# Editing a nanobody against YtxJ

The surface this nanobody covers on YtxJ, a bacillithiol system redox-active protein from a Hydrogenedentes bacterium, is mostly helical. Acidic and polar side chains lie beside a small hydrophobic patch, with a loop arginine nearby.

Target: MKALTSLPELDDCLIASAEKPVLIFKHSTACPISSQAYHEVAKYIQNASESDPKVYLVKVIEARPVSNQIADELALQHKSPQLILVKDRSVLWSSSHYGINEQAIREAVTGRRHSQS

Starting nanobody: QVQLVESGGGLVQAGGSLRLSCAASGNISKTKTWGWYRQTPGSQRELVATIRFYKYYGAGNTNYVDSVKGRFTISGDNAKNTVYLQMSSLKPEDTAVYYCNLNARLAGAPRRYDYWGQGTQVTVSS

Structure prediction before any mutation:
């Protein structure tokens, strides 16, 4: 997982979402539910192909400016843990808490994959 | 909705200066990106400069195309929803229609949109 620790890094991530969907994972290192969600996201990454969305990590306490900006940028209420599938700066899918599991992520990514003509 | 009102274009001698302004109407997000673009007949619209504003952290990065670095300065007043382009040391090659661009969201709306001005002619005579 690549960490977003600055507003410029978030901007680059959102720009990249124009060509290919990305996943943004808001994680709290102090929360057991978020630790379980982290494990599920790690499983997704282990089985992901090069065509699957990359996952960007936001530590919501340590990178609070980035966490706050995501909520404002995407017009999406903050939750922690929260996983957000983004294409062209728009939310395609999001999940939080126990809704973050490997199967749910795979289903969201498969239904949101950018198709070629 | 959102309207962009551009001003400041015109005819100027080479070596001169102009200041372009663009103001947005409407209740738009404080997080936004302004751009100035220019276009000559027969060419695609070229990015000239951008400035980023964040709701919580004020002004962010500015970027410029190489051909204007050191001569043009983009700035803005986020509270007035206004962006400026200070153009100095103007050259005949800077002659173009200049367009204001705004990427923003109406307050409460779920999605961002790009808004464009109508363009203002800048003509630099030799």
């Amino acid at each position: 997982m690549k960490a977003l620790t600055s507003l410029p890094e978030l901007d680059d991530c959102l720009i990249a979402s124009a060509e290919k969907p990305v996943l943004i994972f808001k994680h709290s290192t102090a929360c057991p539910i978020s630790s379980q969600a982290y494990h599920e996201v790690a499983k997704y990454i282990q089985n992901a192909s090069e065509s699957d969305p990359k996952v960007y990590l936001v530590k919501v306490i340590e990178a609070r400016p980035v966490s706050n900006q995501i909520a404002d940028e995407l017009a999406l209420q903050h939750k922690s843990p929260q996983l957000i599938l983004v294409k062209d700066r728009s939310v395609l899918w999001s999940s939080s808490h126990y809704g973050i599991n490997e199967q749910a992520i795979r289903e969201a990514v498969t239904g949101r994959r950018h198709s070629q003509s | 909705q959102v309207q962009l009102v551009e001003s400041g274009g015109g005819l100027v001698q080479a070596g001169g200066s102009l200041r372009l302004s663009c103001a947005a109407s409407g209740n738009i997000s404080k997080t936004k990106t302004w751009g100035w673009y220019r276009q000559t007949p027969g060419s695609q619209r070229e990015l000239v400069a951008t400035i980023r504003f964040y709701k919580y952290y004020g002004a962010g990065n500015t970027n410029y195309v190489d051909s204007v670095k050191g001569r043009f300065t983009i700035s803005g007043d986020n509270a007035k929803n206004t962006v400026y382009l200070q153009m100095s040391s103007l050259k005949p090659e800077d002659t173009a229609v200049y367009y204001c661009n705004l990427n923003a969201r109406l307050a409460g709306a779920p999605r961002r949109y790009d808004y464009w001005g109508q363009g203002t002619q800048v003509t630099v005579s030799s």

Numbering is sequential along each chain, with no antibody scheme. The target site comprises helical L7, P8, D11, R64, P65, N68, Q69, D72, E73 and L74, plus loop residues A75 and R89. All structures and outcomes come from computational prediction, and none is measured. Each design is compared with the baseline, the best design so far.

## 1. Y57A and R105N

Y57A with R105N: a much worse binder, by prediction. In the baseline, CDR2's Y57 rests against target L7 and P65, while CDR3's R105 hydrogen-bonds to the backbone of D72 and E73 and touches A75. With both shortened, no reliable binding pose emerges. Either loss could be responsible, and both edits are dropped.

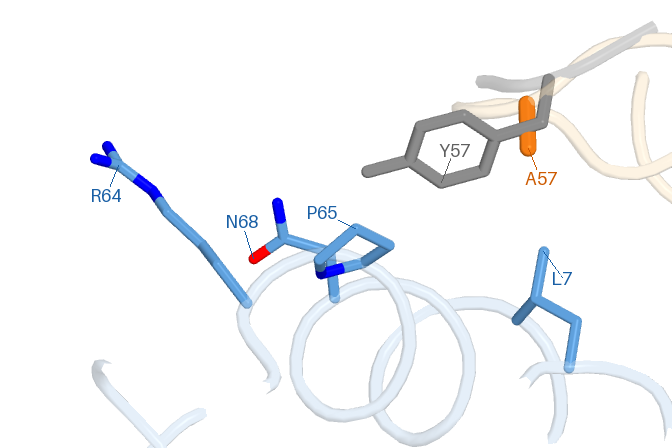
Y57A near target L7, R64, P65 and N68, with the old side chain gray, the new one orange and target residues blue. In every panel, a dashed line is a polar contact in that particular model; the discussion ignores those that don't recur across predictions.

## 2. K30R and R112Y

After K30R and R112Y, the binder is predicted to bind tighter. Position 30 in CDR1 makes no lasting contact either way. In CDR3, R112's salt bridge to target E73 gives way to a tyrosine lying against both E73 and R89, a plausible fit for a broad, uncharged ring between opposite charges. Binder R105 loses its hold on E73 and A75. Both edits enter the baseline.

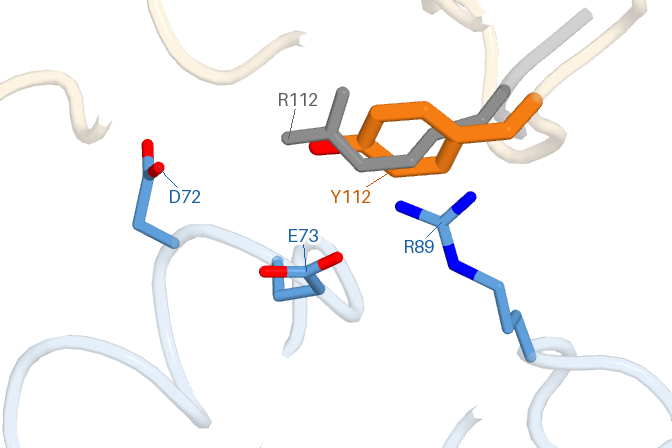
R112Y with target D72, E73 and R89.

## 3. T31R and Y112V

Put simply, T31R with Y112V is predicted to make this binder stick far less tightly. CDR1's T31 hydrogen-bonds to target Q69 and D72 in the baseline, and the variant has no dependable pose. Arginine may crowd that spot, or valine may be too short to span E73 and R89. Neither is kept.

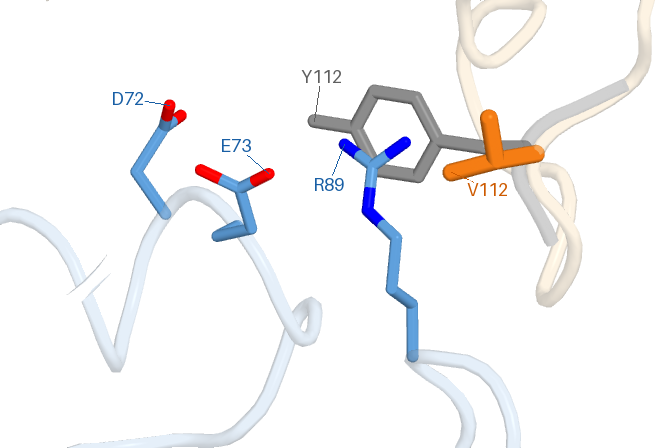
Y112V laid onto the earlier pose, beside target D72, E73 and R89.

## 4. Y112R

Y112R: a worse predicted binder. The restored arginine only grazes target E73, and binder N103 loses its hydrogen bond to R89, although R105 recovers its earlier contacts. Because R30 stays in place, this reversal suggests that tyrosine contributes to the gain in design 2. Y112 remains.

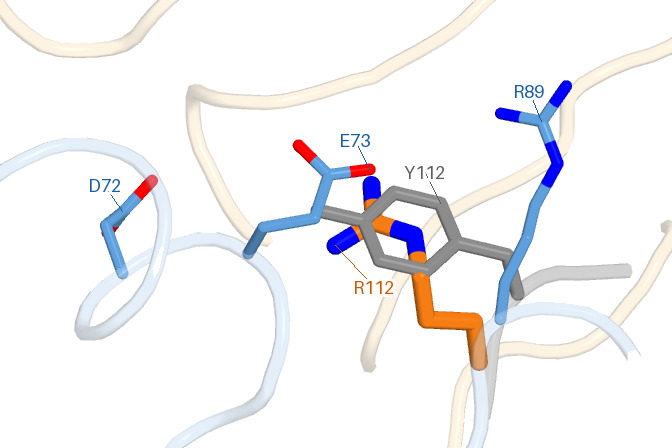
Y112R with target D72, E73 and R89.

## 5. R105Q

After R105Q, the binder is expected to bind more loosely. The backbone hydrogen bond from position 105 moves from target D72 to E73, and binder Y112 gains one to E73. However, binder K55 leaves D72 and N103 releases R89, losses that may outweigh the gain. The baseline stands.

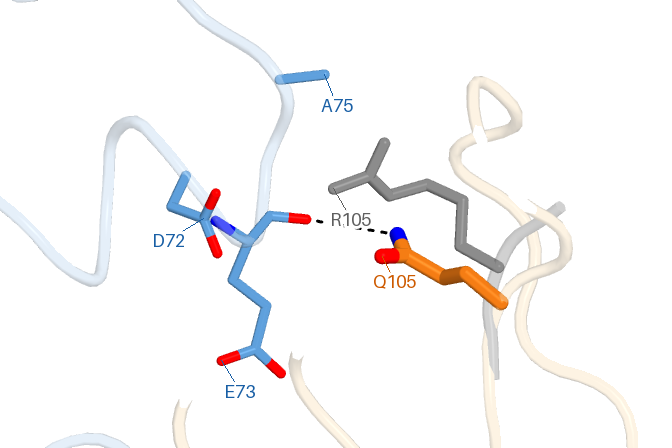
R105Q with target D72, E73 and A75.

## 6. Y57S and Y112H

Put simply, Y57S with Y112H makes the modelled binder stick much less tightly. Y57 covers target L7 and P65 and hydrogen-bonds to N68, whereas serine scarcely reaches L7. H112 keeps E73 but loses R89. New contacts from binder Y56 to N68 and from R105 to D72 and A75 apparently cannot replace the tyrosines. Both edits are discarded.

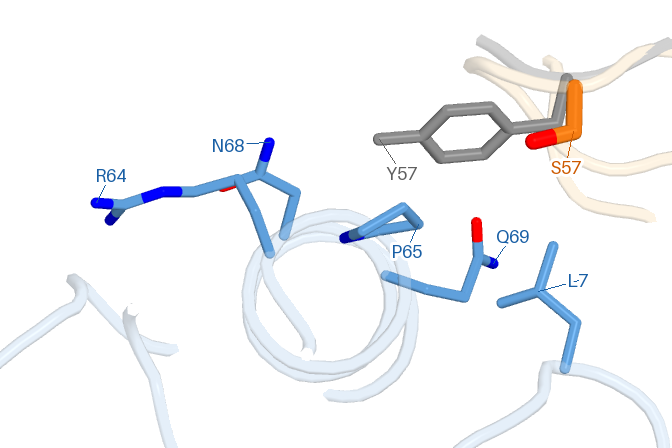
Y57S with target L7, R64, P65, N68 and Q69.

## 7. Y54L

Y54L: a far worse binder in the prediction. CDR2's Y54 nestles against target L7, D11 and Q69 and hydrogen-bonds to D11. Leucine is hydrophobic but has neither a flat ring nor a hydroxyl, and the complex no longer has a credible pose. This mixed surface seems to suit tyrosine, which stays.

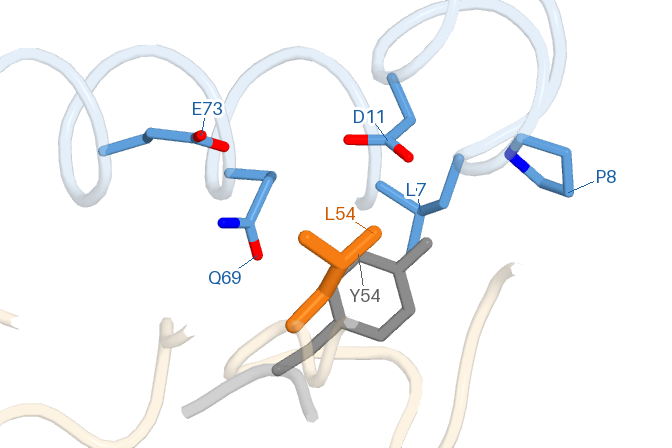
Y54L with target L7, P8, D11, Q69 and E73.

## 8. R52N

After R52N, the binder is predicted to bind far more loosely. CDR2's R52 forms salt bridges with target D11 and E73, despite lying close to the positive R89. Short, neutral asparagine cannot make those bridges, and the pose becomes uncertain. The attraction probably outweighs the nearby repulsion, and R52 stays.

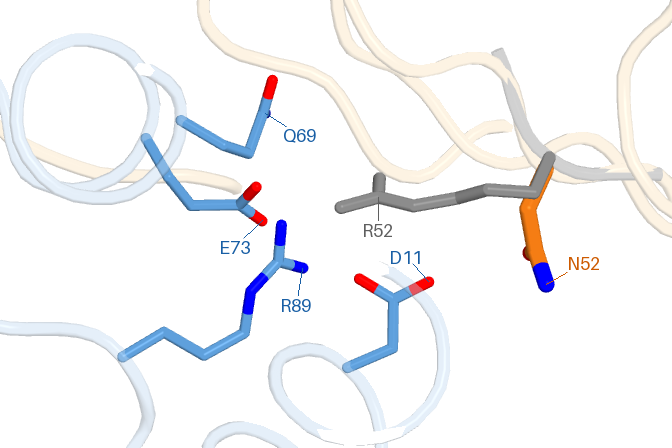
R52N laid onto the earlier pose, beside target D11, Q69, E73 and R89.

## 9. K55R

Put simply, K55R is expected to make this binder stick more tightly. Lysine at this CDR2 position only leans on target D72, while arginine keeps that contact and adds a salt bridge. The charge is unchanged, so the benefit probably comes from the reach and shape of the guanidinium group. R55 joins the baseline.

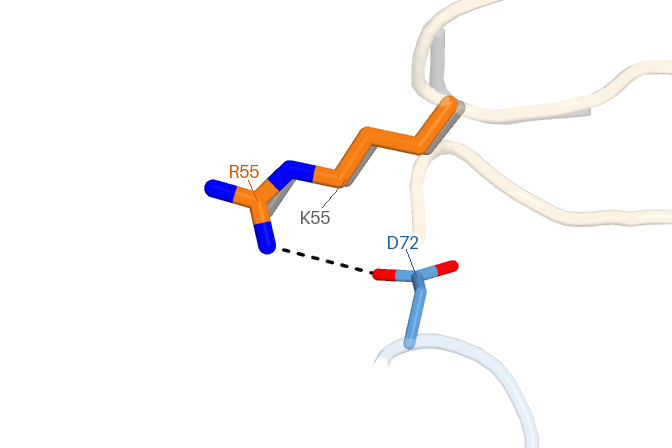
K55R with target D72.

## 10. Y112L

Y112L: a much worse predicted binder. Leucine still touches target R89 but loses E73. Arginine, histidine and leucine have each failed to cover both residues, which suggests that tyrosine's span matters here. The baseline keeps Y112.

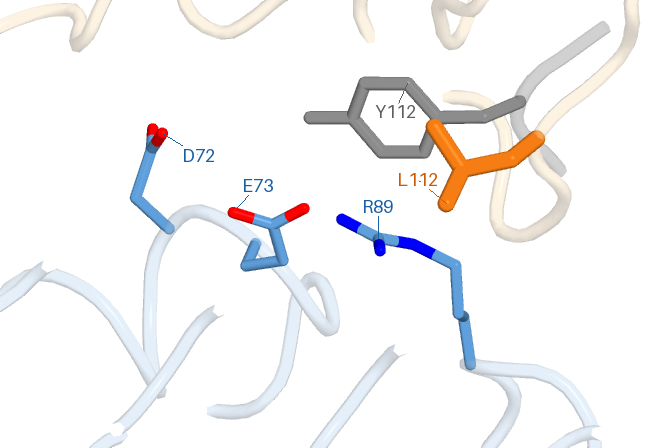
Y112L with target D72, E73 and R89.

## 11. T31H and R52N

After T31H and R52N, the binder is expected to bind much more loosely. The edits replace the threonine bonded to target Q69 and D72 and the arginine bridging D11 and E73, leaving no trustworthy pose. R52N does this alone, so the result says little about histidine. Neither edit is kept.

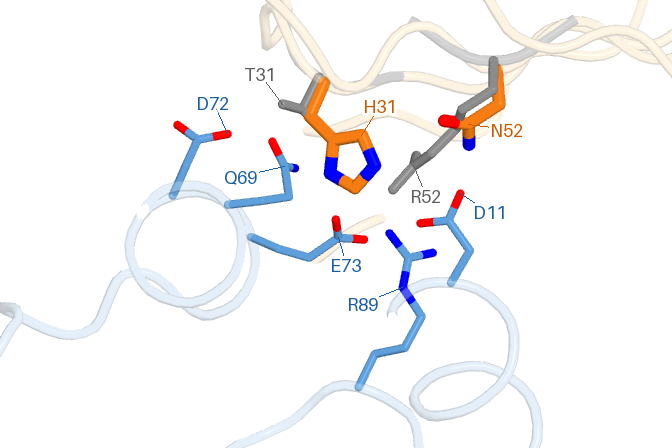
T31H and R52N laid onto the earlier pose, beside target D11, Q69, D72, E73 and R89.

## 12. N103D and R105Q

Put simply, N103D with R105Q makes the modelled binder stick more tightly. In CDR3, N103's hydrogen bond to target R89 becomes a salt bridge, and Q105 bonds to the backbone of E73 but not D72. Binder P110 meets A75, Y112 hydrogen-bonds to E73, and R52 no longer sits near R89. Meanwhile, T31 loses its bond to D72, and R55 its packing there.

R105Q alone is unfavorable on an earlier baseline, so the new charge pair is the likelier cause, though N103D is not tested alone. Both edits carry forward.

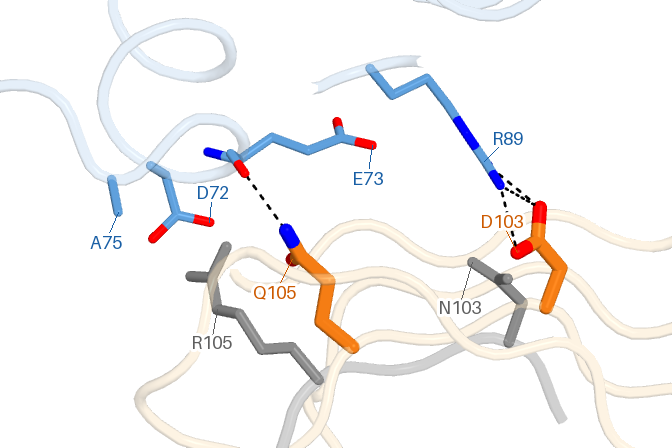
N103D and R105Q with target D72, E73, A75 and R89.

## 13. T31H

T31H: a worse binder, as computed. T31 now only brushes target Q69, D72 and E73. Histidine hydrogen-bonds to Q69 and D72 and presses on E73, while binder R30 reaches D72's backbone. These added contacts do not explain the decline. T31 stays.

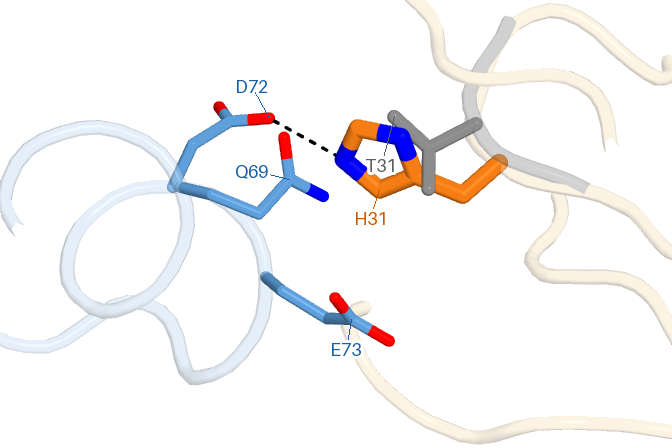
T31H with target Q69, D72 and E73.

## 14. Y56I

After Y56I, the binder is predicted to bind tighter. CDR2's Y56 touches target D72, while isoleucine fits against both N68 and D72. Binder R30 also gains a hydrogen bond to D72's backbone, and P110 meets L74. The compact, branched side chain may let the binder settle closer to the helix. I56 enters the baseline.

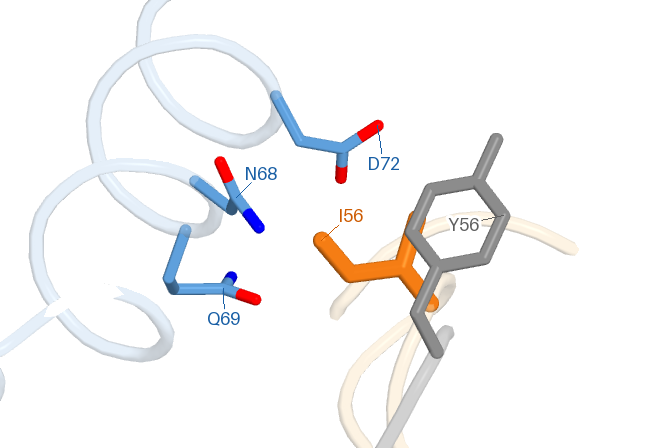
Y56I with target N68, Q69 and D72.

## 15. I56T and D103E

Put simply, I56T with D103E is predicted to make this binder stick far less tightly, with no convincing pose. Threonine offers less nonpolar surface to target N68 and D72. Glutamate keeps the charge, but its extra length may misalign the salt bridge to R89. The effects cannot be separated, and both edits are dropped.

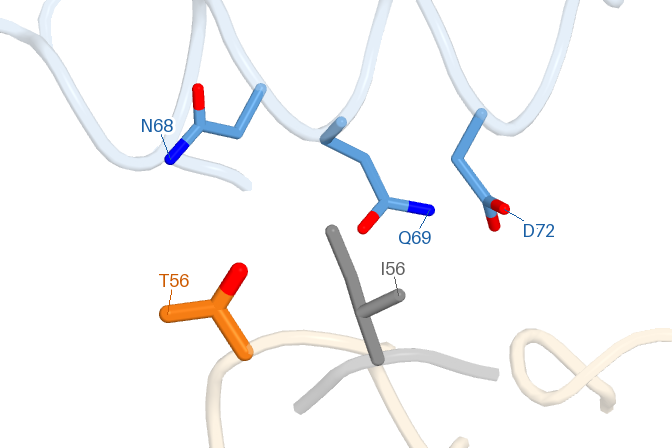
I56T with target N68, Q69 and D72.

## 16. Y54K and R55W

Y54K with R55W: a far worse predicted binder, again without a reliable pose. Lysine could in principle pair with target D11, but it lacks the ring that covers L7 and Q69. Tryptophan cannot form R55's salt bridge to D72. Either may be costly, and the baseline stands.

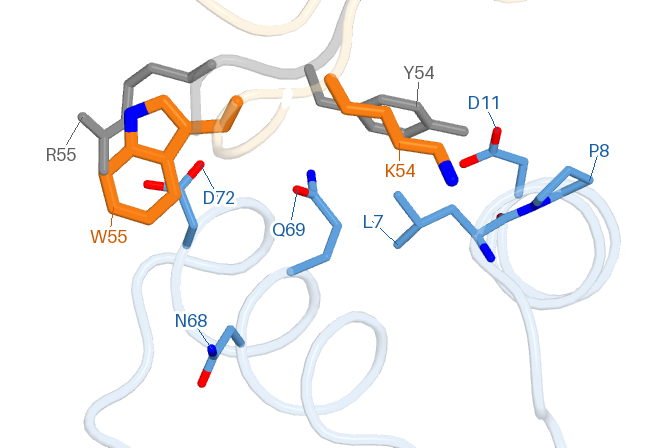
Y54K and R55W laid onto the earlier pose, beside target L7, P8, D11, N68, Q69 and D72.

## 17. T31V and Y54R

After T31V and Y54R, the binder is expected to bind far more loosely, and its placement is uncertain. Valine lacks the hydroxyl that T31 offers target Q69, and arginine removes the ring set against L7, D11 and Q69. The result fits the other Y54 replacements, though valine may share the blame. Neither edit is kept.

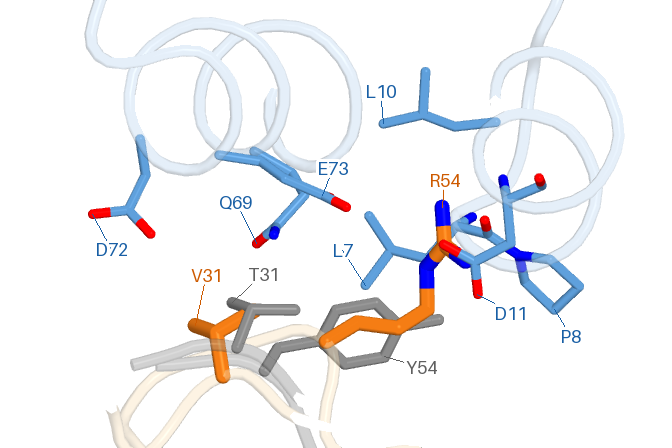
T31V and Y54R laid onto the earlier pose, beside target L7, P8, L10, D11, Q69, D72 and E73.

## What this target wants

The best is design 14, carrying K30R, K55R, Y56I, N103D, R105Q and R112Y. It is predicted to bind far better than the start, with a confidently modelled interface.

Final nanobody: QVQLVESGGGLVQAGGSLRLSCAASGNISRTKTWGWYRQTPGSQRELVATIRFYRIYGAGNTNYVDSVKGRFTISGDNAKNTVYLQMSSLKPEDTAVYYCNLDAQLAGAPRYYDYWGQGTQVTVSS

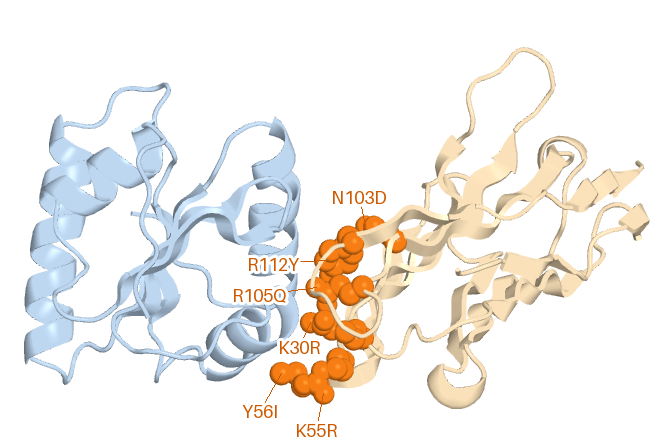
The final complex, with the target pale blue, the binder pale orange and side chains that differ from the start as orange spheres.

The predictions favor matched charges: binder R52 against target D11 and E73, R55 against D72, and D103 against R89. They favor tyrosine where a side chain spans mixed chemistry, with Y54 over L7, D11 and Q69, and Y112 across E73 and R89. Y57 over L7 and P65 also appears useful, though it is only changed alongside other edits.

Around that core, the predictions prefer compact, nonpolar I56 against N68 and D72, and small, polar T31 beside Q69. Binder R30 and Q105 bond to the target backbone and P110 rests on L74 and A75, but none has a separately demonstrated benefit.

The predictions disfavor replacing the tyrosines at 54 and 112, trading R52 for a short neutral residue, or enlarging T31, even when that adds contacts. Edits also need judging in context, since Q105 is unfavorable alone yet belongs to a favorable pair with D103.